# Designing a minibinder for a bacterial heme-degrading domain

Our target is a heme-degrading domain-containing protein from Pseudomonadota. The site is a mostly helical surface, where hydrophobic patches lie among charged and polar side chains.

Target sequence: MQRFLEQEKLCRFKSFDYEDAWNIGVMIRTKAASLHAPIALEIFAYGKPVFLCLLPGAQQDNLVWVKRKRNTVLRTGHSSLYMGLFYKEHGIPMDQQTHIEQGKYCDHGGGFPLTFENGNVFGAVTISGLPAIDDHDMVFQGLVQYQHLKTA

We start from an 89-residue minibinder: MSEILKKRKEKFKEEAKKAVKEIYEKIGGKMTKEEFVRYFKFHAAAEIIYDVVDEVVDELSDDEIRYLYAWMWNNPDEIVKKLFEELKK

Predicted structure:
């Protein structure tokens, strides 16, 4: 669990504009396409989608899961993978919590917070279409790659 | 090579075969076998780099850790290739 909290700290932004969203989205899409990953990819920032693509093999159901993963990230401030581990450790899955609207959220990997240096979450990058850990890894590692390029 | 090292290599090979089969059952039908091999190499490299970072996290800066993850993103085949070459020795 601690590893996934440290991942979020590695991906913080001093600033974030729509050119960042485009560059991140294209970079991740290019990697996913080279792997023939059948994903939907969304970047949501400042209250709206600012990037969306589907690769061959992705379906409408993937967009339903993208929305649910994003909602978890925006509500909790953490990745949907971390929240899945958090709920598992506390013995009650997210979809069985009585205070959480059923069907609106999920605790499966693939949603990752966009966060400023001060810890404020302003969006999410979300993938659906692979096994949940691989969805998560592609988002996290894509964000780290982008951060490395920005600071190099 | 010690017998301990040989046993660890054989266990790693069996675990890798099991992982390939499990992942293939989930998504392999959406890909050719060559496409799946490319995808699985990226998956495997990600598993390896997490273990590497965990071993050195207290010795490296955040920038150095980002570099390691970025290196894996750009060179997933190299990590897997090096491991495979070591297993053949």
């Amino acid at each position: 669990m601690q590893r996934f909290l440290e991942q979020e700290k590695l991906c913080r932004f001093k600033s974030f504009d729509y050119e960042d969203a485009w560059n991140i989205g294209v970079m991740i899409r290019t990697k996913a396409a080279s792997l023939h990953a059948p994903i939907a990819l969304e970047i949501f920032a400042y209250g709206k989608p600012v990037f969306l693509c589907l690769l061959p093999g992705a379906q409408q159901d993937n967009l339903v899961w993208v929305k649910r993963k994003r909602n978890t990230v925006l509500r909790t401030g953490h990745s949907s993978l971390y929240m899945g581990l958090f709920y598992k450790e506390h013995g009650i899955p997210m979809d069985q919590q009585t205070h959480i609207e059923q069907g609106k959220y999920c605790d499966h990997g693939g949603g990752f917070p966009l966060t400023f240096e001060n810890g404020n979450v302003f969006g999410a990058v979300t993938i659906s279409g692979l096994p949940a850990i691989d969805d998560h890894d592609m988002v996290f590692q894509g964000l780290v790659q982008y951060q490395h390029l920005k600071t190099a | 090579m010690s017998e301990i090292l040989k046993k660890r290599k054989e266990k790693f090979k069996e675990e890798a075969k099991k992982a390939v089969k499990e992942i293939y059952e989930k998504i392999g039908g959406k890909m050719t076998k060559e496409e799946f091999v490319r995808y699985f190499k990226f998956h495997a490299a990600a598993e390896i780099i997490y273990d590497v970072v965990d071993e050195v996290v207290d010795e490296l800066s955040d920038d150095e850790i980002r570099y390691l993850y970025a290196w894996m993103w750009n060179n997933p085949d190299e990590i897997v290739k090096k491991l495979f070459e070591e297993l053949k020795k």

The binder's second helix runs past target residues L35, D134, D137 and R3, while its third covers target L10 and the stretch from F140 to H148. Every structure and change in binding here is computed, not measured. Each mutant is built on the incumbent, the best design so far, and compared with it.

## 1. M31I/F42L/D62F/A70L

Binder M31, in a loop, grazes target residues L35 to P38. Binder F42 rests against target K31 and L35, D62 against L10, and A70 against Q145 and H148.

The mutant ranks far lower, and the model cannot place it reliably. The larger side chains at 62 and 70 may crowd the interface, but we cannot separate the four substitutions.

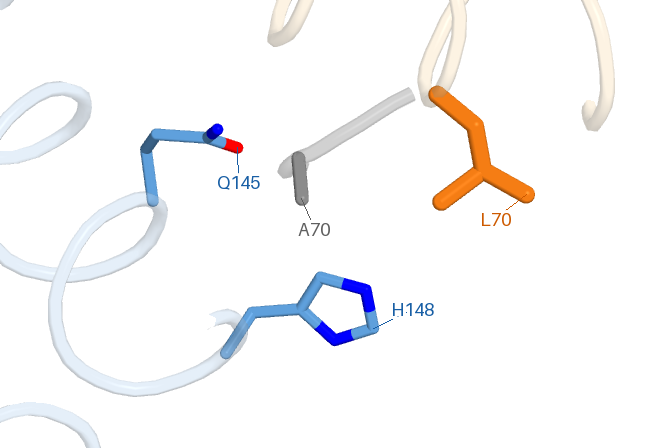
A70L near target Q145 and H148, with the mutant laid onto the incumbent's pose, the old side chain gray, the new one orange and target residues blue. Dashes in these pictures mark polar contacts in a single prediction; some don't hold up in repeat predictions, and the text doesn't count them.

## 2. R66E/M72Q

In the binder's third helix, R66 hydrogen-bonds to the backbone of target L10 and lies against L10 and V144. Binder M72 touches target Q141.

Predicted affinity is much lower, with no dependable pose to inspect. Glutamate cannot donate arginine's hydrogen bond, which is a plausible cost, though losing methionine may also matter.

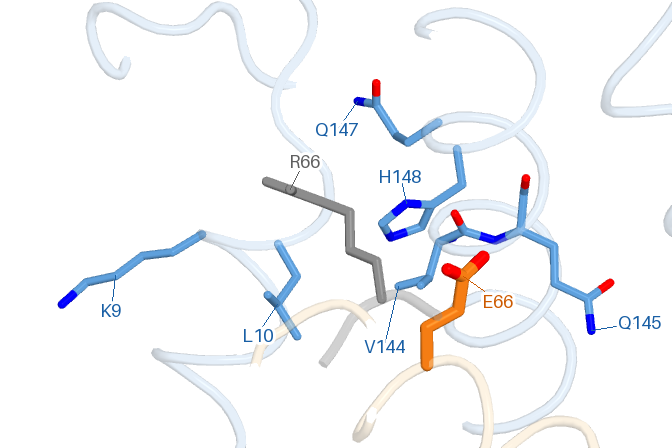
R66E with target residues including L10, V144 and H148.

## 3. A16M/E25L/H43S/V53T

Of these binder residues, only H43, in the second helix, has a steady partner: it hydrogen-bonds to target D134.

This combination underperforms badly in silico, and its placement is uncertain. Serine may be too short to reach the aspartate, but the other substitutions could also disturb the binder's own helices.

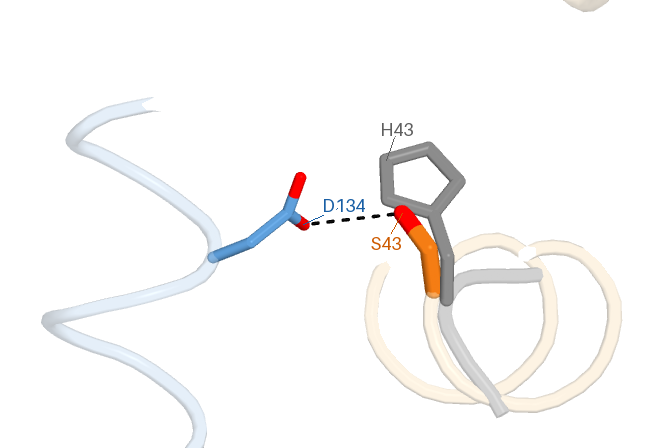
H43S with target D134.

## 4. Y69T/W73L

Now consider two aromatics in the binder's third helix. Y69 covers target L10, F140 and V144. W73 sits among target I28, K31, Q141, G142 and Q145, with a backbone hydrogen bond to K31.

The pair is predicted to impair binding severely, and no trustworthy complex emerges. Smaller side chains probably cannot fill the space these rings occupy, although neither substitution is tested alone.

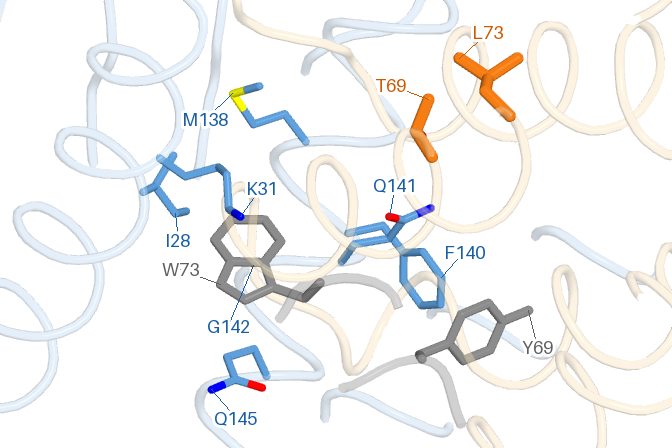
Y69T/W73L laid onto the incumbent's pose, near target K31, F140, Q141 and Q145.

## 5. F42H/A46G

In the second helix, binder F42 leans on target K31 and L35, while A46 just brushes target D137 and Q141.

The mutant ranks lower. H42 only grazes target D134, and G46 grazes D137. The pose shifts, adding a salt bridge from binder D51 to target R3 but giving up packing at target H36, P38 and P131. A more polar ring and a helix-loosening glycine could each contribute.

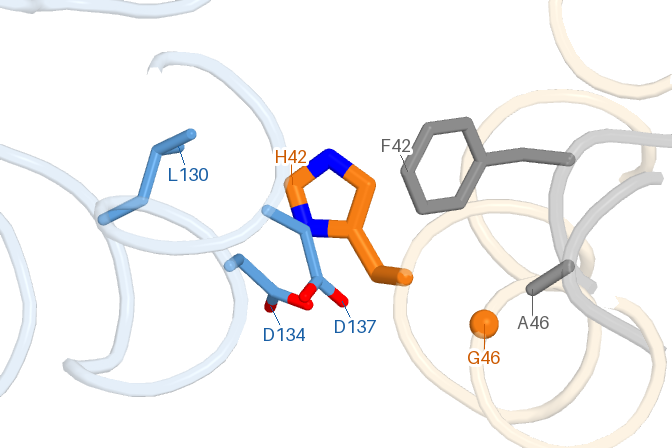
F42H/A46G near target L130, D134 and D137, with the old binder laid onto the new pose.

## 6. A16M/I49K

Binder A16, in the first helix, has no lasting target contact. I49, in the second, lightly touches target Q141.

Predicted affinity is much higher, and this becomes the incumbent. K49 forms a salt bridge with target D137 and lies along Q141. The binder also shifts, bringing its F42 onto target L130. Lysine looks like the main contributor, since it offers an exposed acid a partner while M16 makes no steady contact, but the two change together.

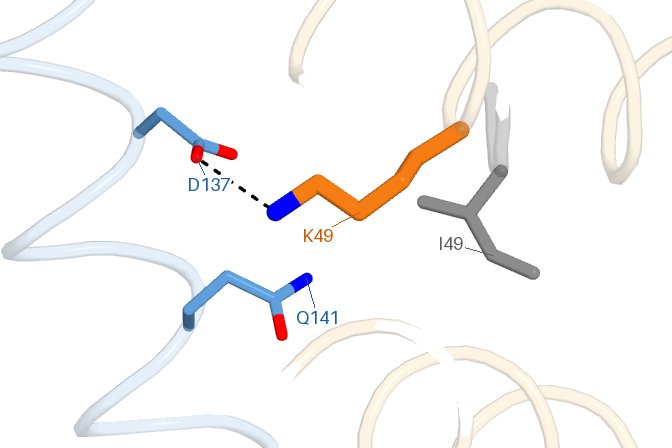
I49K with target D137 and Q141.

## 7. F42L

Binder F42 now touches target L35, L130 and D134.

With leucine there, the modelled interface improves, and we carry it forward. L42 keeps both target leucines and leaves D134, to which binder H43 regains its hydrogen bond. A compact hydrophobic side chain may suit this patch while leaving the aspartate accessible. F42L was also in mutant 1, so a poor combination can contain a substitution that helps in another setting.

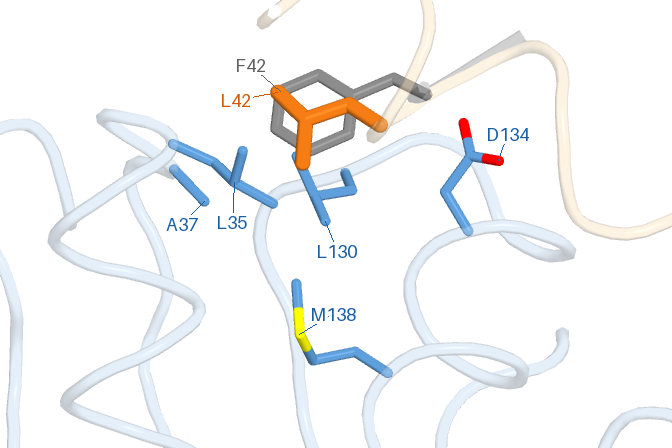
F42L among target L35, A37, L130, D134 and M138.

## 8. I65K

Binder I65, in the third helix, makes a hydrophobic contact with target L10.

The mutant ranks far lower. Yet K65 still touches L10 and adds a salt bridge to target E6, so the contacts do not explain the result. A new charge pair is no guarantee of higher predicted affinity.

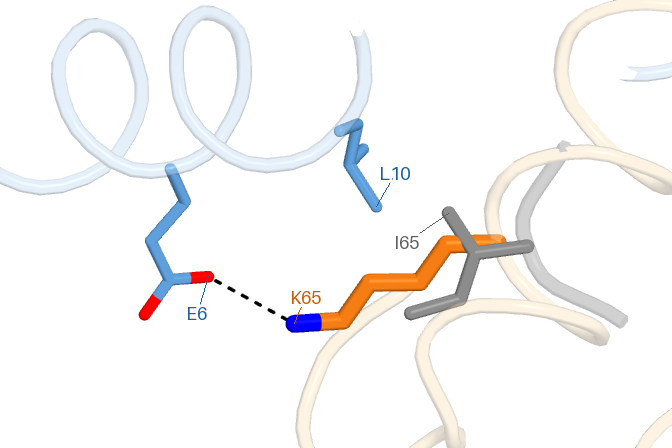
I65K with target E6 and L10.

## 9. A45S/I65K

The same replacement of binder I65, beside target L10, now comes with one at A45, a second-helix residue without a steady target partner.

Again, predicted affinity is much lower. K65 bridges to target E6 and S45 skims D134, while binder R38 loses its packing against target L35 and H36. That loss may contribute; in any case, serine provides no rescue.

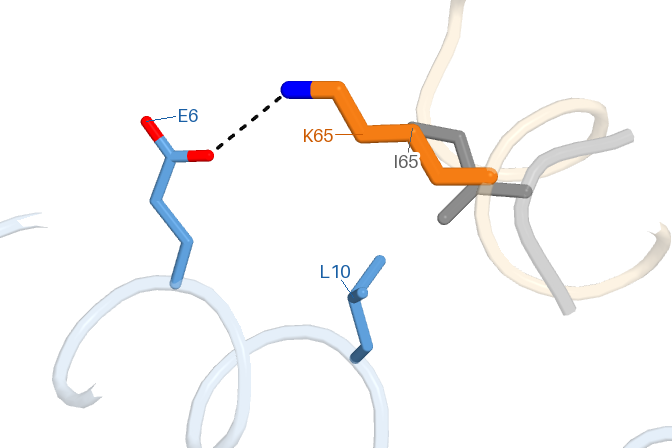
I65K in the double mutant, beside target E6 and L10.

## 10. E34D/A45S/I65K/K82E

Here those two substitutions are joined by changes at binder E34 in the second helix and K82 in the third. Of the four original residues, only I65 steadily touches the target, at L10.

This mutant outperforms the incumbent in silico, and all four substitutions are kept. K65 again pairs with target E6. Binder L42 gains target A37, and N74 hydrogen-bonds to target K31, although K49 loses a hydrogen bond to target Q141.

What distinguishes it from mutant 9 is E34D/K82E, yet neither new residue holds a target contact. Their effect is presumably indirect, perhaps through overall charge or helix positioning.

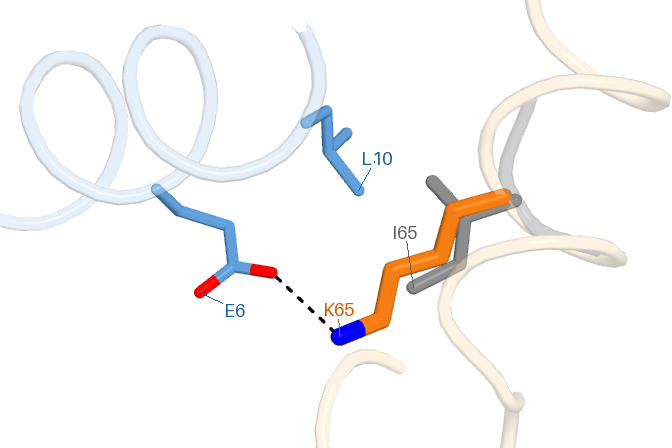
I65K in the quadruple mutant, beside target E6 and L10.

## 11. R38E/H43Q/D51A/Y69R

Binder R38 hydrogen-bonds to target H36, H43 does the same with D134, and D51 pairs with R3. Binder Y69 covers the target's L10, F140 and V144.

The set is predicted to impair binding greatly, and the model settles on no reliable arrangement. Putting a charge on the hydrophobic patch is a likely cost, but several polar contacts are at stake too.

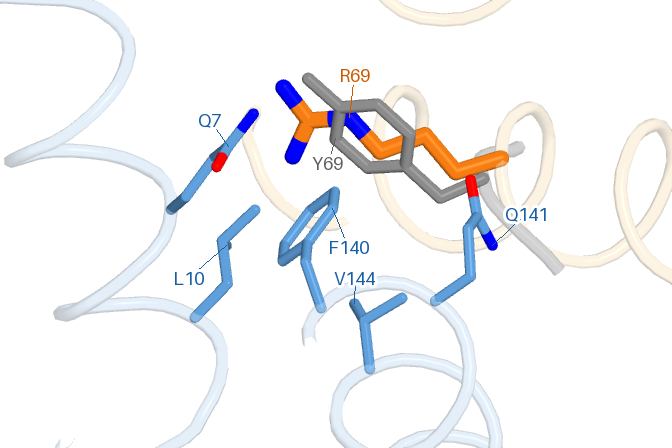
Y69R laid onto the incumbent's pose, near target L10, F140 and V144.

## 12. D54E

Binder D54, in the second helix, forms a salt bridge with target R3.

Predicted affinity is essentially unchanged, so the incumbent keeps its aspartate. E54 makes the same bridge, suggesting that the flexible arginine accommodates either length of acid.

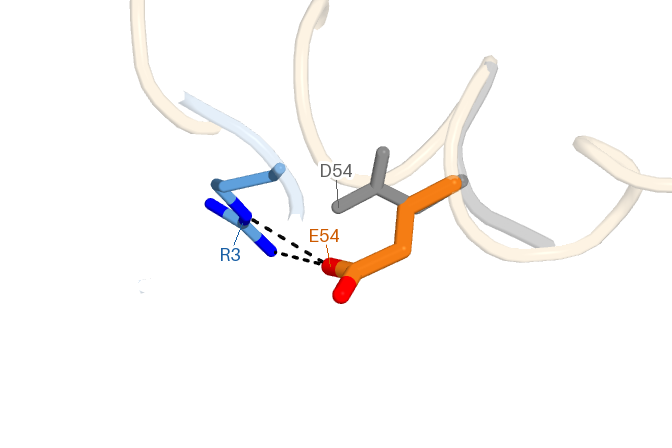
D54E with target R3.

## 13. R38M/D62E

Binder R38 lies across target L35 and H36, hydrogen-bonding to the histidine. Binder D62 touches target L10 and sits near the like-charged E6.

The modelled interface deteriorates. M38 preserves the packing without the hydrogen bond, and E62 still touches L10. Elsewhere, binder K65 loses its bridge to target E6, and N74 its bond to target K31. These polar losses may explain the decline, and either substitution could be responsible.

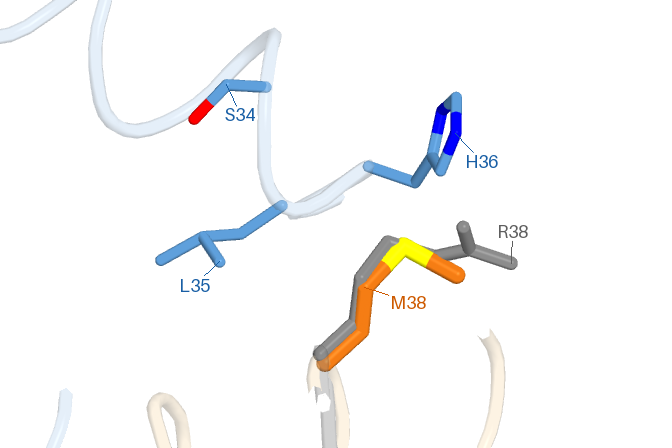
R38M with target S34, L35 and H36.

## 14. D51Y/R66F/A70L/W73Q

Binder D51 pairs with target R3. In the third helix, R66 bonds to the backbone of target L10, A70 meets target Q145 and H148, and W73 spans target K31, Q141, G142 and Q145.

The mutant underperforms by a wide margin in silico. Y51 loses R3, F66 loses L10, and Q73 retains only Q141. L70 adds target V144, but that probably cannot offset the missing polar links and the tryptophan's broad surface.

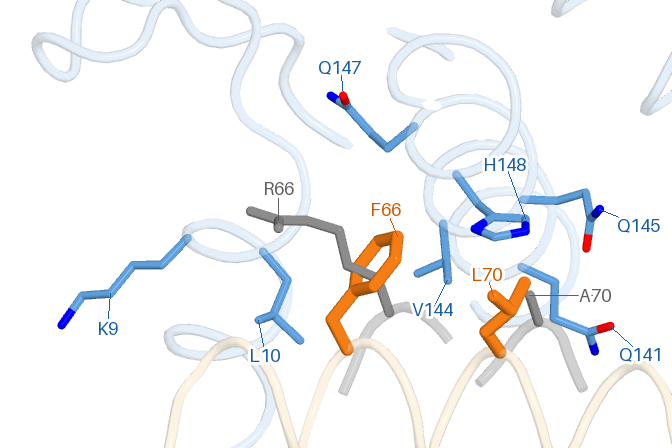
R66F/A70L near target L10, V144, Q145, Q147 and H148.

## 15. A46P

Binder A46 sits in the middle of the second helix, against target D137.

Predicted affinity is far lower. P46 still touches D137, but binder L42 loses target L35 and A37, and R66 loses target H148. Proline lacks the backbone amide hydrogen that a helix uses, so a distortion probably spreads along the interface.

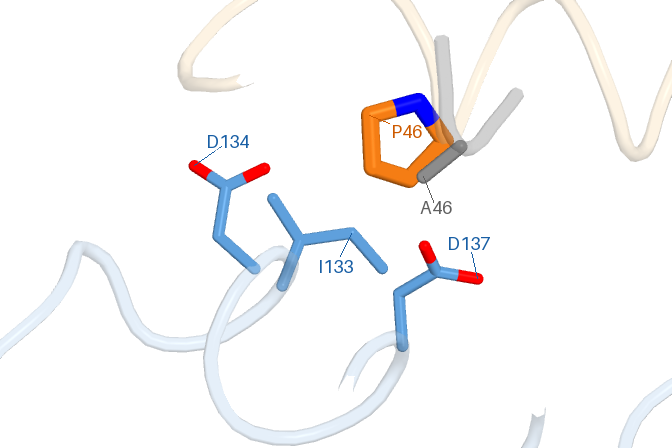
A46P with target I133, D134 and D137.

## 16. R38A/D62Y

We return to binder R38, which contacts target L35 and H36, and D62, beside target L10 and E6.

The mutant ranks lower. A38 reaches only L35, while Y62 keeps L10 and removes the like-charge pairing. As in mutant 13, the hydrogen bond to H36 disappears, which suggests that it matters, though both mutants also change position 62.

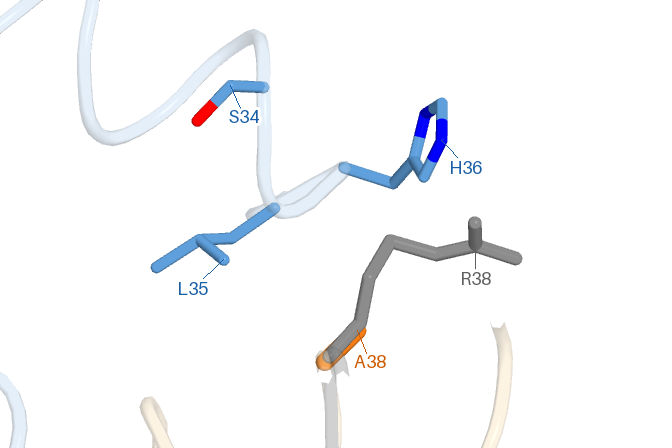
R38A with target S34, L35 and H36.

## 17. I27S/K41N/D51K/F84Y

Binder K41 touches target L35 near the positively charged K31, and D51 bridges to target R3. Binder I27 and F84 have no persistent target contacts.

These substitutions are predicted to impair binding. N41 keeps L35 without the like-charge pairing, but K51 hardly reaches R3. Hydrogen bonds from binder R38 to target H36 and from N74 to K31 also vanish. The charge reversal is a reasonable suspect, though changes within the binder could contribute.

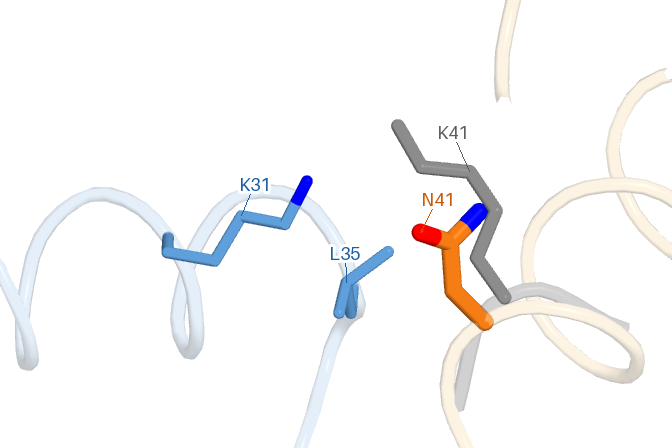
K41N with target K31 and L35.

## What this target wants

The best design overall is mutant 10, which carries A16M/E34D/F42L/A45S/I49K/I65K/K82E relative to the start. It ranks far higher than the starting design, and its interface is confidently predicted.

Final sequence: MSEILKKRKEKFKEEMKKAVKEIYEKIGGKMTKDEFVRYFKLHASAEIKYDVVDEVVDELSDDEKRYLYAWMWNNPDEIVKELFEELKK

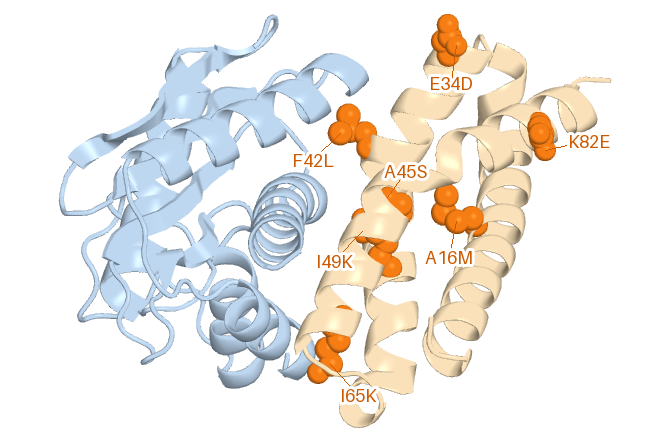
The final complex, with the target pale blue, the binder pale orange and side chains that differ from the start as orange spheres.

Along the binder's second helix, the predictions favor a compact hydrophobic residue at 42, against target L35, A37 and L130, and lysine at 49, opposite target D137. The best design also has hydrogen-bond donors at 38, 43 and 50, facing target H36, D134 and D137 respectively. Acids at binder 51 and 54 meet target R3, and either aspartate or glutamate serves at 54.

Along the third helix, they favor keeping large aromatics: Y69 on target L10, F140 and V144, and W73 between target K31 and Q145. Binder R66 supplies a hydrogen bond to the target backbone, A70 fits against target Q145 and H148, and N74 bonds to target K31 and Q145. Much of this evidence comes from combined substitutions, so individual contributions remain uncertain.

The predictions argue against proline at binder 46, and against combinations that shrink the aromatics or strip away polar partners. Lysine at 65 deserves caution: it reaches target E6 whenever it is introduced, but ranks higher only alongside E34D/A45S/K82E.